Mutating a nanobody against a DUF3263 domain-containing protein

The target was a DUF3263 domain-containing protein from Actinomycetes: MEHIPAPRDGDEPAPPAAAEPALSEREQQILAFEQKWWKHAGAKEQAIRDTFELSSTRYYQLLNALLDNPAALAHDPVLVGRLRRLRSTRARTRRR

The starting nanobody, numbered sequentially along its chain, was: QVQLVESGGGLVQAGGSLRLSCAASGRISDDYAIGWFRQAPGKEREIVGAIRLLLDNPYYADSVRGRVTISRDYAQNTVYLQMNSLKPEDTAVYYCAAYRLSLANSSVDEDSFDYWGQGTQVTVSS

Computed backbone of the complex, before any changes:
């Protein structure tokens, strides 16, 4: 269904505003980082420090918040959905 | 806990193919990583490939890239290693191994794997 826009001074209709903010570059980098494999134990934690200048504790706090962000799901629904299930499966096992 | 049994090894001519199977007793749920390792005589055990089951996310070592594929059969709780264009250098005992996934655990280091099969011999003749 299409509606007729009202005429206005100087104008074409504005594009629709985004419903939610897009992921930052750092947030996108975190999602990509979760798809990597690491050759040695500890290599991921070292690369977290080198890439993001974060402790492992802070990185995982940000990752958990990112997985709950609707913009992350919109950005990569397959990966985010799978990571949410991994987190949820461990929580349910522990509660049992 | 998890018990793993490899099968499908044997003698094959260079250029040939084999499919190895890793069957799990007990439930391999999607929250495991499965790896394939090999050890040739006199050499250290090395990763061939791995998959994070929940993420459907494979890894292949450079020495075998383009010649191997990991797949799974959900109904039979089995992971396969398809090996093509086999070379005498691929002669080794092949092991499947597993560890439980977490958000923090994504290593292919053999020390990260908690459960190991007994191994199956692959011999590639020239």
């Amino acid at each position: 269904m299409e509606h007729i826009p009202a005429p206005r001074d100087g104008d074409e209709p504005a594009p629709p505003a985004a419903a939610e903010p897009a992921l930052s570059e750092r947030e996108q980098q975190i999602l990509a980082f979760e798809q990597k494999w690491w050759k040695h134990a500890g290599a991921k934690e070292q690369a977290i420090r080198d890439t993001f200048e974060l402790s492992s504790t802070r990185y995982y706090q940000l990752l958990n918040a990112l997985l709950d962000n609707p913009a992350a799901l919109a950005h990569d629904p397959v990966l985010v959905g799978r990571l949410r299930r991994l987190r949820s499966t461990r929580a349910r096992t522990r509660r049992r | 806990q998890v018990q793993l049994v490899e099968s499908g090894g044997g003698l094959v001519q260079a250029g040939g193919s084999l499919r190895l199977s890793c069957a799990a007793s007990g439930r391999i749920s999607d929250d495991y990583a499965i790896g394939w390792f090999r050890q040739a005589p006199g050499k250290e055990r090395e990763i061939v490939g791995a998959i994070r089951l929940l993420l459907d996310n494979p890894y292949y070592a450079d020495s075998v890239r383009g010649r191997v594929t990991i797949s799974r059969d959900y109904a039979q709780n089995t992971v396969y290693l398809q090996m093509n264009s086999l070379k005498p250098e691929d002669t080794a005992v092949y092991y499947c191994a597993a560890y439980r996934l977490s958000l923090a655990n994504s290593s292919v280091d053999e020390d990260s794997f908690d459960y190991w099969g007994q191994g199956t011999q692959v011999t590639v003749s020239s």

All structures were modeled, and every statement about binding is a prediction drawn from them, not a measurement.

1. L55M/D56V/S106D weakened predicted binding relative to the starting design, which remained the template. In CDR2, M55 lost the backbone hydrogen bond that leucine had made to target R82 and traded target L83 for Q35 and L79, while position 56 stayed peripheral. In CDR3, D106 gave up a backbone hydrogen bond with target W38 and formed a salt bridge with K44, but sat near the like charge of E34. The lost bonds and that repulsion may have outweighed the gains.

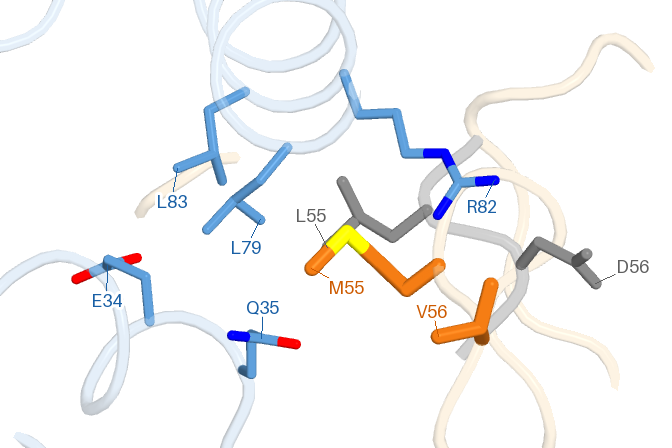
L55M and D56V, with old side chains in gray, new ones in orange and target E34, Q35, L79, R82 and L83 in blue. In every panel, a dashed line is a polar contact in that particular model; the description keeps to bonds found in a majority of the models.

2. L101Y, in CDR3, scored level with the template and was not kept. Tyrosine rested against target L86 just as leucine had, suggesting that either side chain could supply this nonpolar contact.

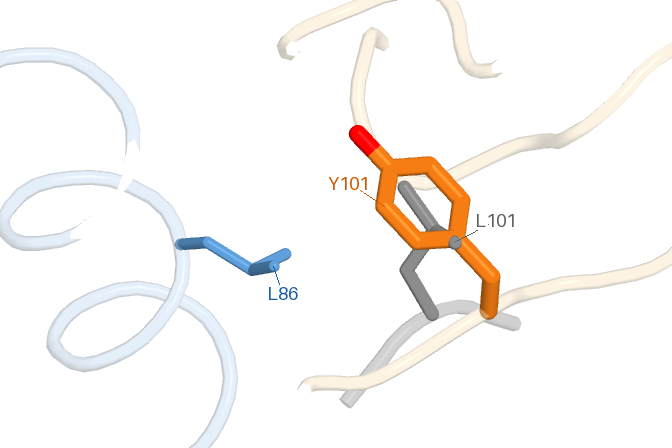
L101Y beside target L86.

3. R52H left predicted binding essentially unchanged, and the template stood. The CDR2 arginine had hydrogen-bonded to the backbone of target E34, Q35 and K36 while lying against W37. Histidine lost those bonds but kept W37 and reached L86. Binder N57 and S106 picked up bonds to the same stretch of backbone, which may have compensated.

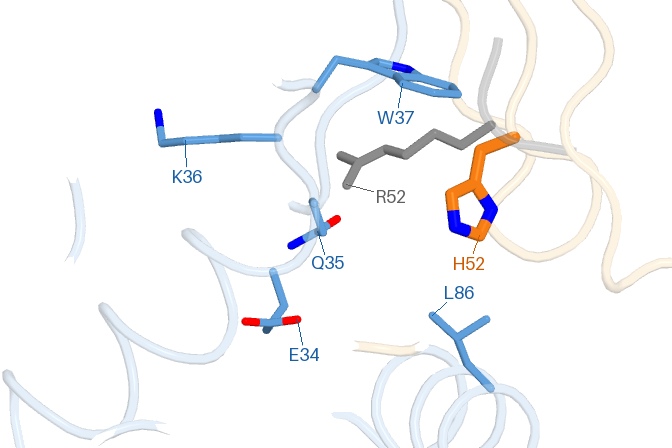
R52H with target E34, Q35, K36, W37 and L86.

4. Y59L/D109E was disfavored by the calculation and dropped. In CDR2, L59 still touched target W37, and in CDR3, E109 kept target H40 while adding a hydrogen bond to the A41 backbone. Nearby, binder N57 lost its packing against W37, and binder S107 lost its bond to the target W38 backbone. With contacts both made and broken, the cause was unclear.

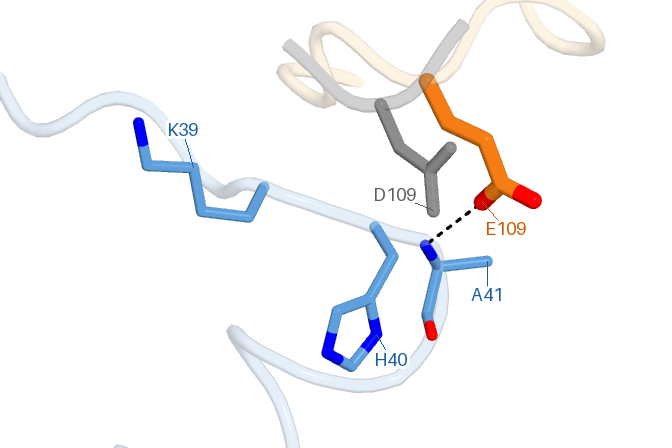
D109E near target K39, H40 and A41.

5. I28T/R100A/L103P produced a large predicted loss and was discarded. Binder positions 28 and 100 had little or no contact with the target. L103 in CDR3, however, had nestled among the helical target residues L63, L67, L86 and R87, with its backbone hydrogen-bonded to K44. Proline, which is compact and restricts the backbone, lost all of this and only grazed the surface. It was the likeliest cause, though it was not tested alone.

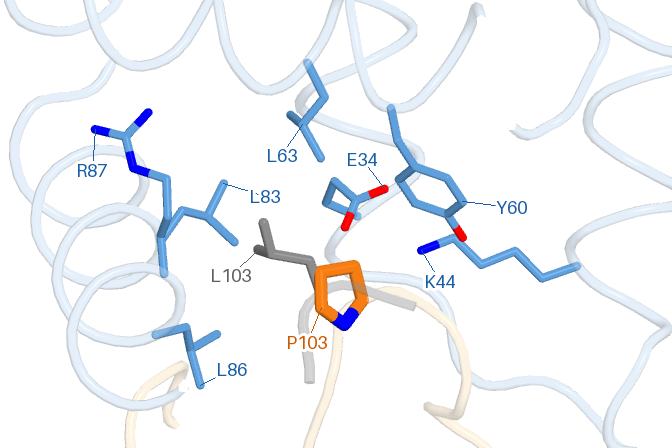
L103P among target K44, Y60, L63, L86 and R87.

6. N57F made no appreciable difference to predicted binding and was not adopted. This CDR2 position kept its backbone hydrogen bond to target W37, but the side chain exchanged asparagine's bonding and packing with W37 for contact with Q35. A new salt bridge between binder D56 and target R82 may have helped balance the exchange.

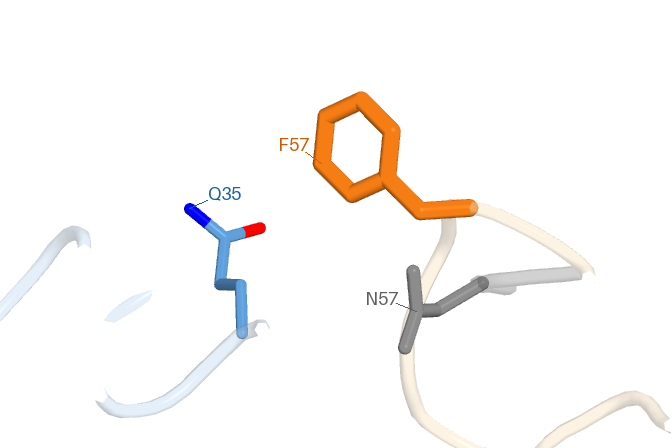
N57F beside target Q35, with the old binder laid onto the new pose.

7. N57R/L103V/A104I scored below the template, which stayed in place. R57 lay against target Q35 much as phenylalanine had, and I104 gained contact with target Y60. V103 preserved the backbone bond to target K44, but its shorter side chain reached only L86, losing L63, L67 and R87. An underfilled hydrophobic pocket was a plausible explanation, although the arginine could also have contributed.

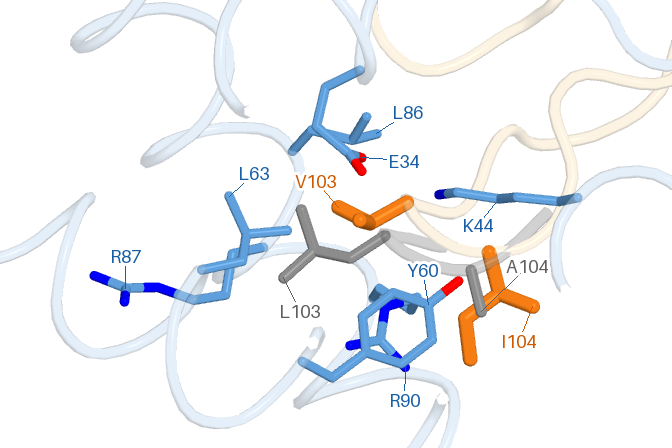
L103V and A104I with target K44, Y60, L63, L86 and R87.

8. S112E was predicted to boost binding, and this variant became the template. Like the serine before it, the CDR3 glutamate only brushed target A41, so its direct contacts did not explain the gain. Elsewhere, binder D30 formed a salt bridge with target R85, and binder S107 switched from hydrogen bonding to packing with target W38. Extra negative charge may have suited a site rich in arginine and lysine.

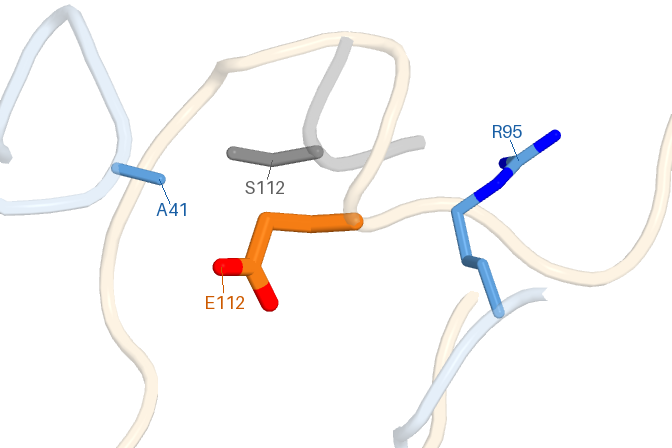
S112E with target A41 and R95.

9. D56Q was neither favored nor disfavored against the new template, which was retained. Aspartate had scarcely reached target R82, whereas glutamine lay along it and formed a hydrogen bond. However, binder L54 lost a backbone bond to the same arginine and binder L103 lost touch with target L63, possibly canceling the benefit.

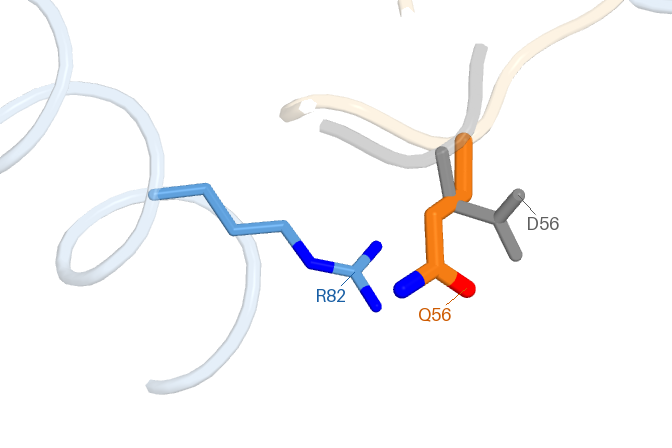
D56Q beside target R82.

10. A33L/D56Q/P58T gave stronger predicted binding, and all three mutations entered the template. In CDR1, leucine packed against target W37, which alanine had hardly reached. In CDR2, the backbone hydrogen bond to W37 passed from N57 to T58, N57 regained its packing there, and Q56 again engaged target R82. Because D56Q alone had been neutral, the gain probably involved a closer fit around W37, though the roles of L33 and T58 could not be separated.

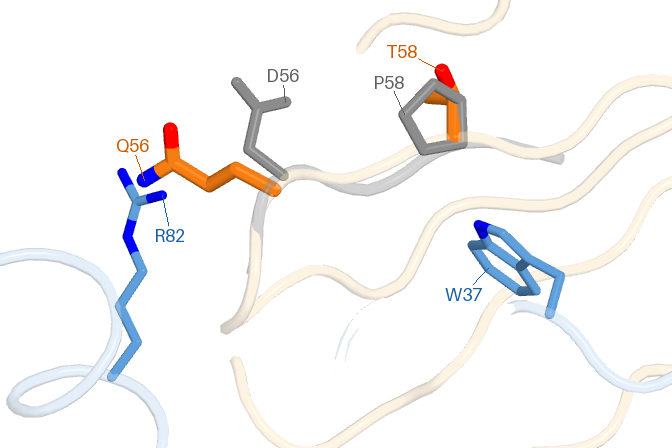
D56Q and P58T with target W37 and R82.

11. N57R was predicted to diminish binding sharply, so asparagine stayed. It had packed against target W37 and hydrogen-bonded to the Q35 backbone. Arginine bonded to and lay against Q35 but left W37, and binder L101 lost contact with target L86. Phenylalanine had given up W37 packing without penalty on the earlier template, so the cost may have come from arginine's charge and length, or from a less forgiving loop after the neighboring mutations.

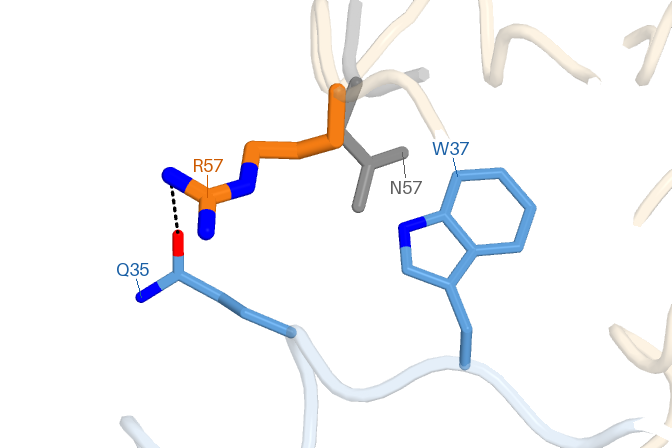
N57R with target Q35 and W37.

12. With I51R, predicted binding held steady and the template was unchanged. Both side chains at this CDR2 position made only glancing contact with target W37, and nothing else in the interface shifted. Even a drastic change in chemistry seemed to matter little at such a marginal position.

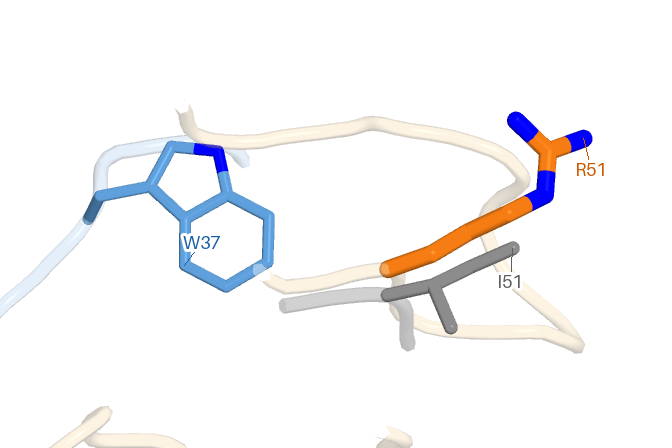
I51R near target W37.

13. L55A/Y59F/L103G scored far below the template and was set aside. The complex could not be modeled reliably, so the new contacts were unknown. In the template, L55 had rested on target R82 and L83, and L103 on target L63, L86 and R87. Stripping away both hydrophobic side chains probably mattered more than removing the hydroxyl from binder Y59.

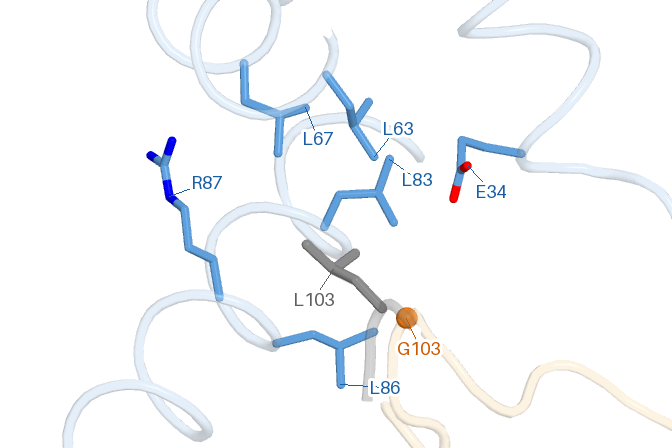
L103G with target L63, L67, L83, L86 and R87.

14. V108I brought neither a predicted gain nor a loss, and valine was retained. Isoleucine made the same CDR3 contacts, packing against target W37 and K39 and pairing backbone to backbone with W38. Such a bond does not involve the side chain, and the extra carbon apparently added little.

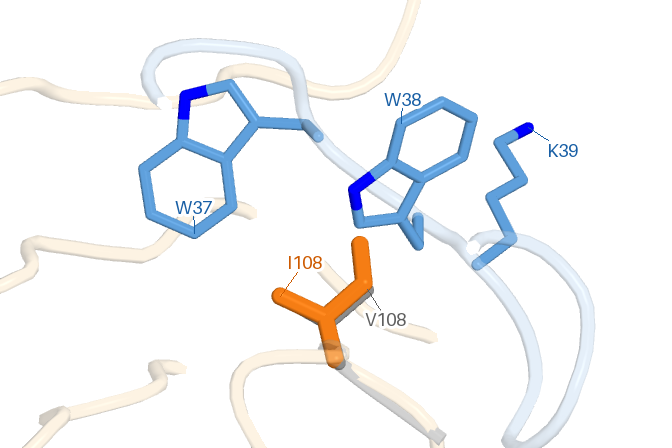
V108I alongside target W37, W38 and K39.

15. L54Q/Y59F/A104R scored about the same as the template and was not carried forward. Q54 maintained leucine's contacts with target R85 and L86 and added R82. F59 stayed against target W37, suggesting that the tyrosine hydroxyl was dispensable, while R104 reached target Y60. The added contacts brought no evident advantage.

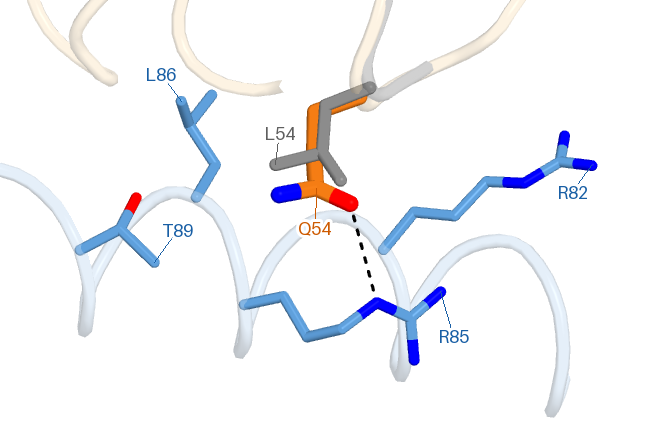
L54Q with target R82, R85, L86 and T89.

16. For Q56M/L103Y, predicted binding was much weaker, and the template stood. M56 still lay against target R82 but lost glutamine's hydrogen bond. Y103 contacted target Y60, L63 and R87, yet lost L86 and the backbone bond to K44. A polar hydroxyl may have fitted poorly in this leucine-lined pocket, although the methionine could have shared responsibility.

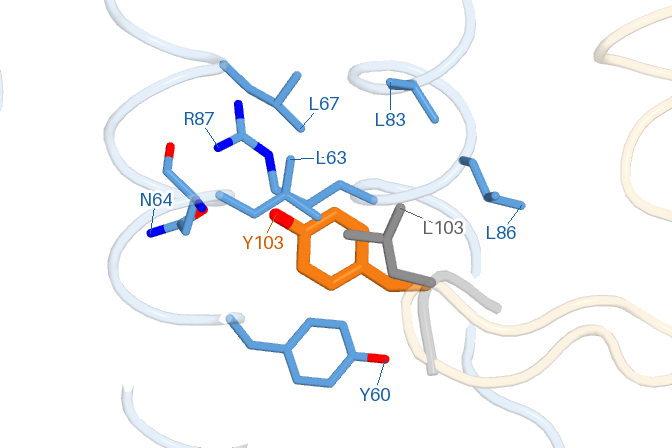
L103Y among target Y60, L63, L83, L86 and R87.

17. D31S/L103F was favored by the calculation and became the template. In CDR1, S31 touched target T89 as aspartate had, and the adjacent D30 recovered its salt bridge with target R85. F103 kept leucine's contacts with target K44, L63, L86 and R87, while adding packing against Y60 and L83 and a backbone hydrogen bond to Y60. A ring without a hydroxyl plausibly filled the pocket more completely, but neither mutation was tested alone.

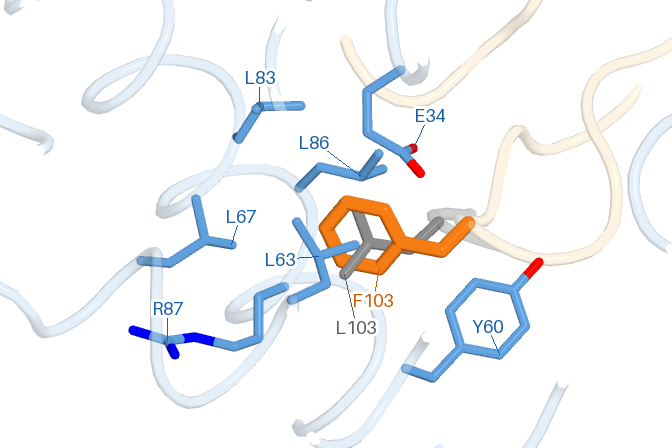
L103F among target Y60, L63, L83, L86 and R87.

The best design overall carried D31S/A33L/D56Q/P58T/L103F/S112E. Its interface was modeled with confidence, and its predicted binding was far stronger than that of the starting nanobody. Its sequence was: QVQLVESGGGLVQAGGSLRLSCAASGRISDSYLIGWFRQAPGKEREIVGAIRLLLQNTYYADSVRGRVTISRDYAQNTVYLQMNSLKPEDTAVYYCAAYRLSFANSSVDEDEFDYWGQGTQVTVSS

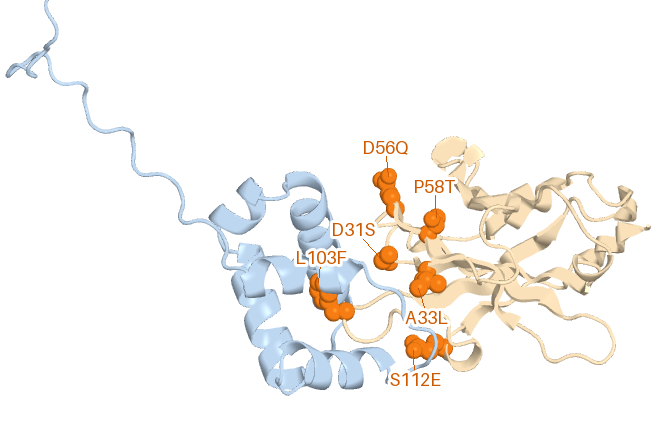
The final complex, with the target in pale blue, the binder in pale orange and side chains that differ from the start as orange spheres.

Against this target, the predictions favored a large, nonpolar side chain at binder position 103, filling the pocket formed by target Y60, L63, L83, L86 and R87 while the backbone bonded to K44. Leucine served, and phenylalanine appeared in the best design. Variants with proline, glycine, valine or tyrosine there all scored lower, though each carried other mutations too.

The other focus was target W37, surrounded by binder L33, A50, R52, N57, Y59 and V108 and hydrogen-bonded by the T58 backbone. The calculation favored close packing around this tryptophan, with binder V108 and D109 pairing their backbones with target W38 and K39. It tolerated histidine at 52, phenylalanine at 59 and isoleucine at 108, but strongly disfavored arginine at 57.

Along the target helix bearing R82, R85 and L86, the favored design offered leucines at binder positions 54, 55 and 101, a hydrogen-bonding glutamine at 56 and an acidic residue at 30. At the edge of the interface, glutamate at 112 gave a predicted gain on its own. Variants that replaced binder L55, put aspartate at 106 near target E34, or combined Y59L with D109E were disfavored, although no single mutation among them was isolated. Overall, the predictions favored adding contacts while keeping both the pocket and the tryptophan well covered.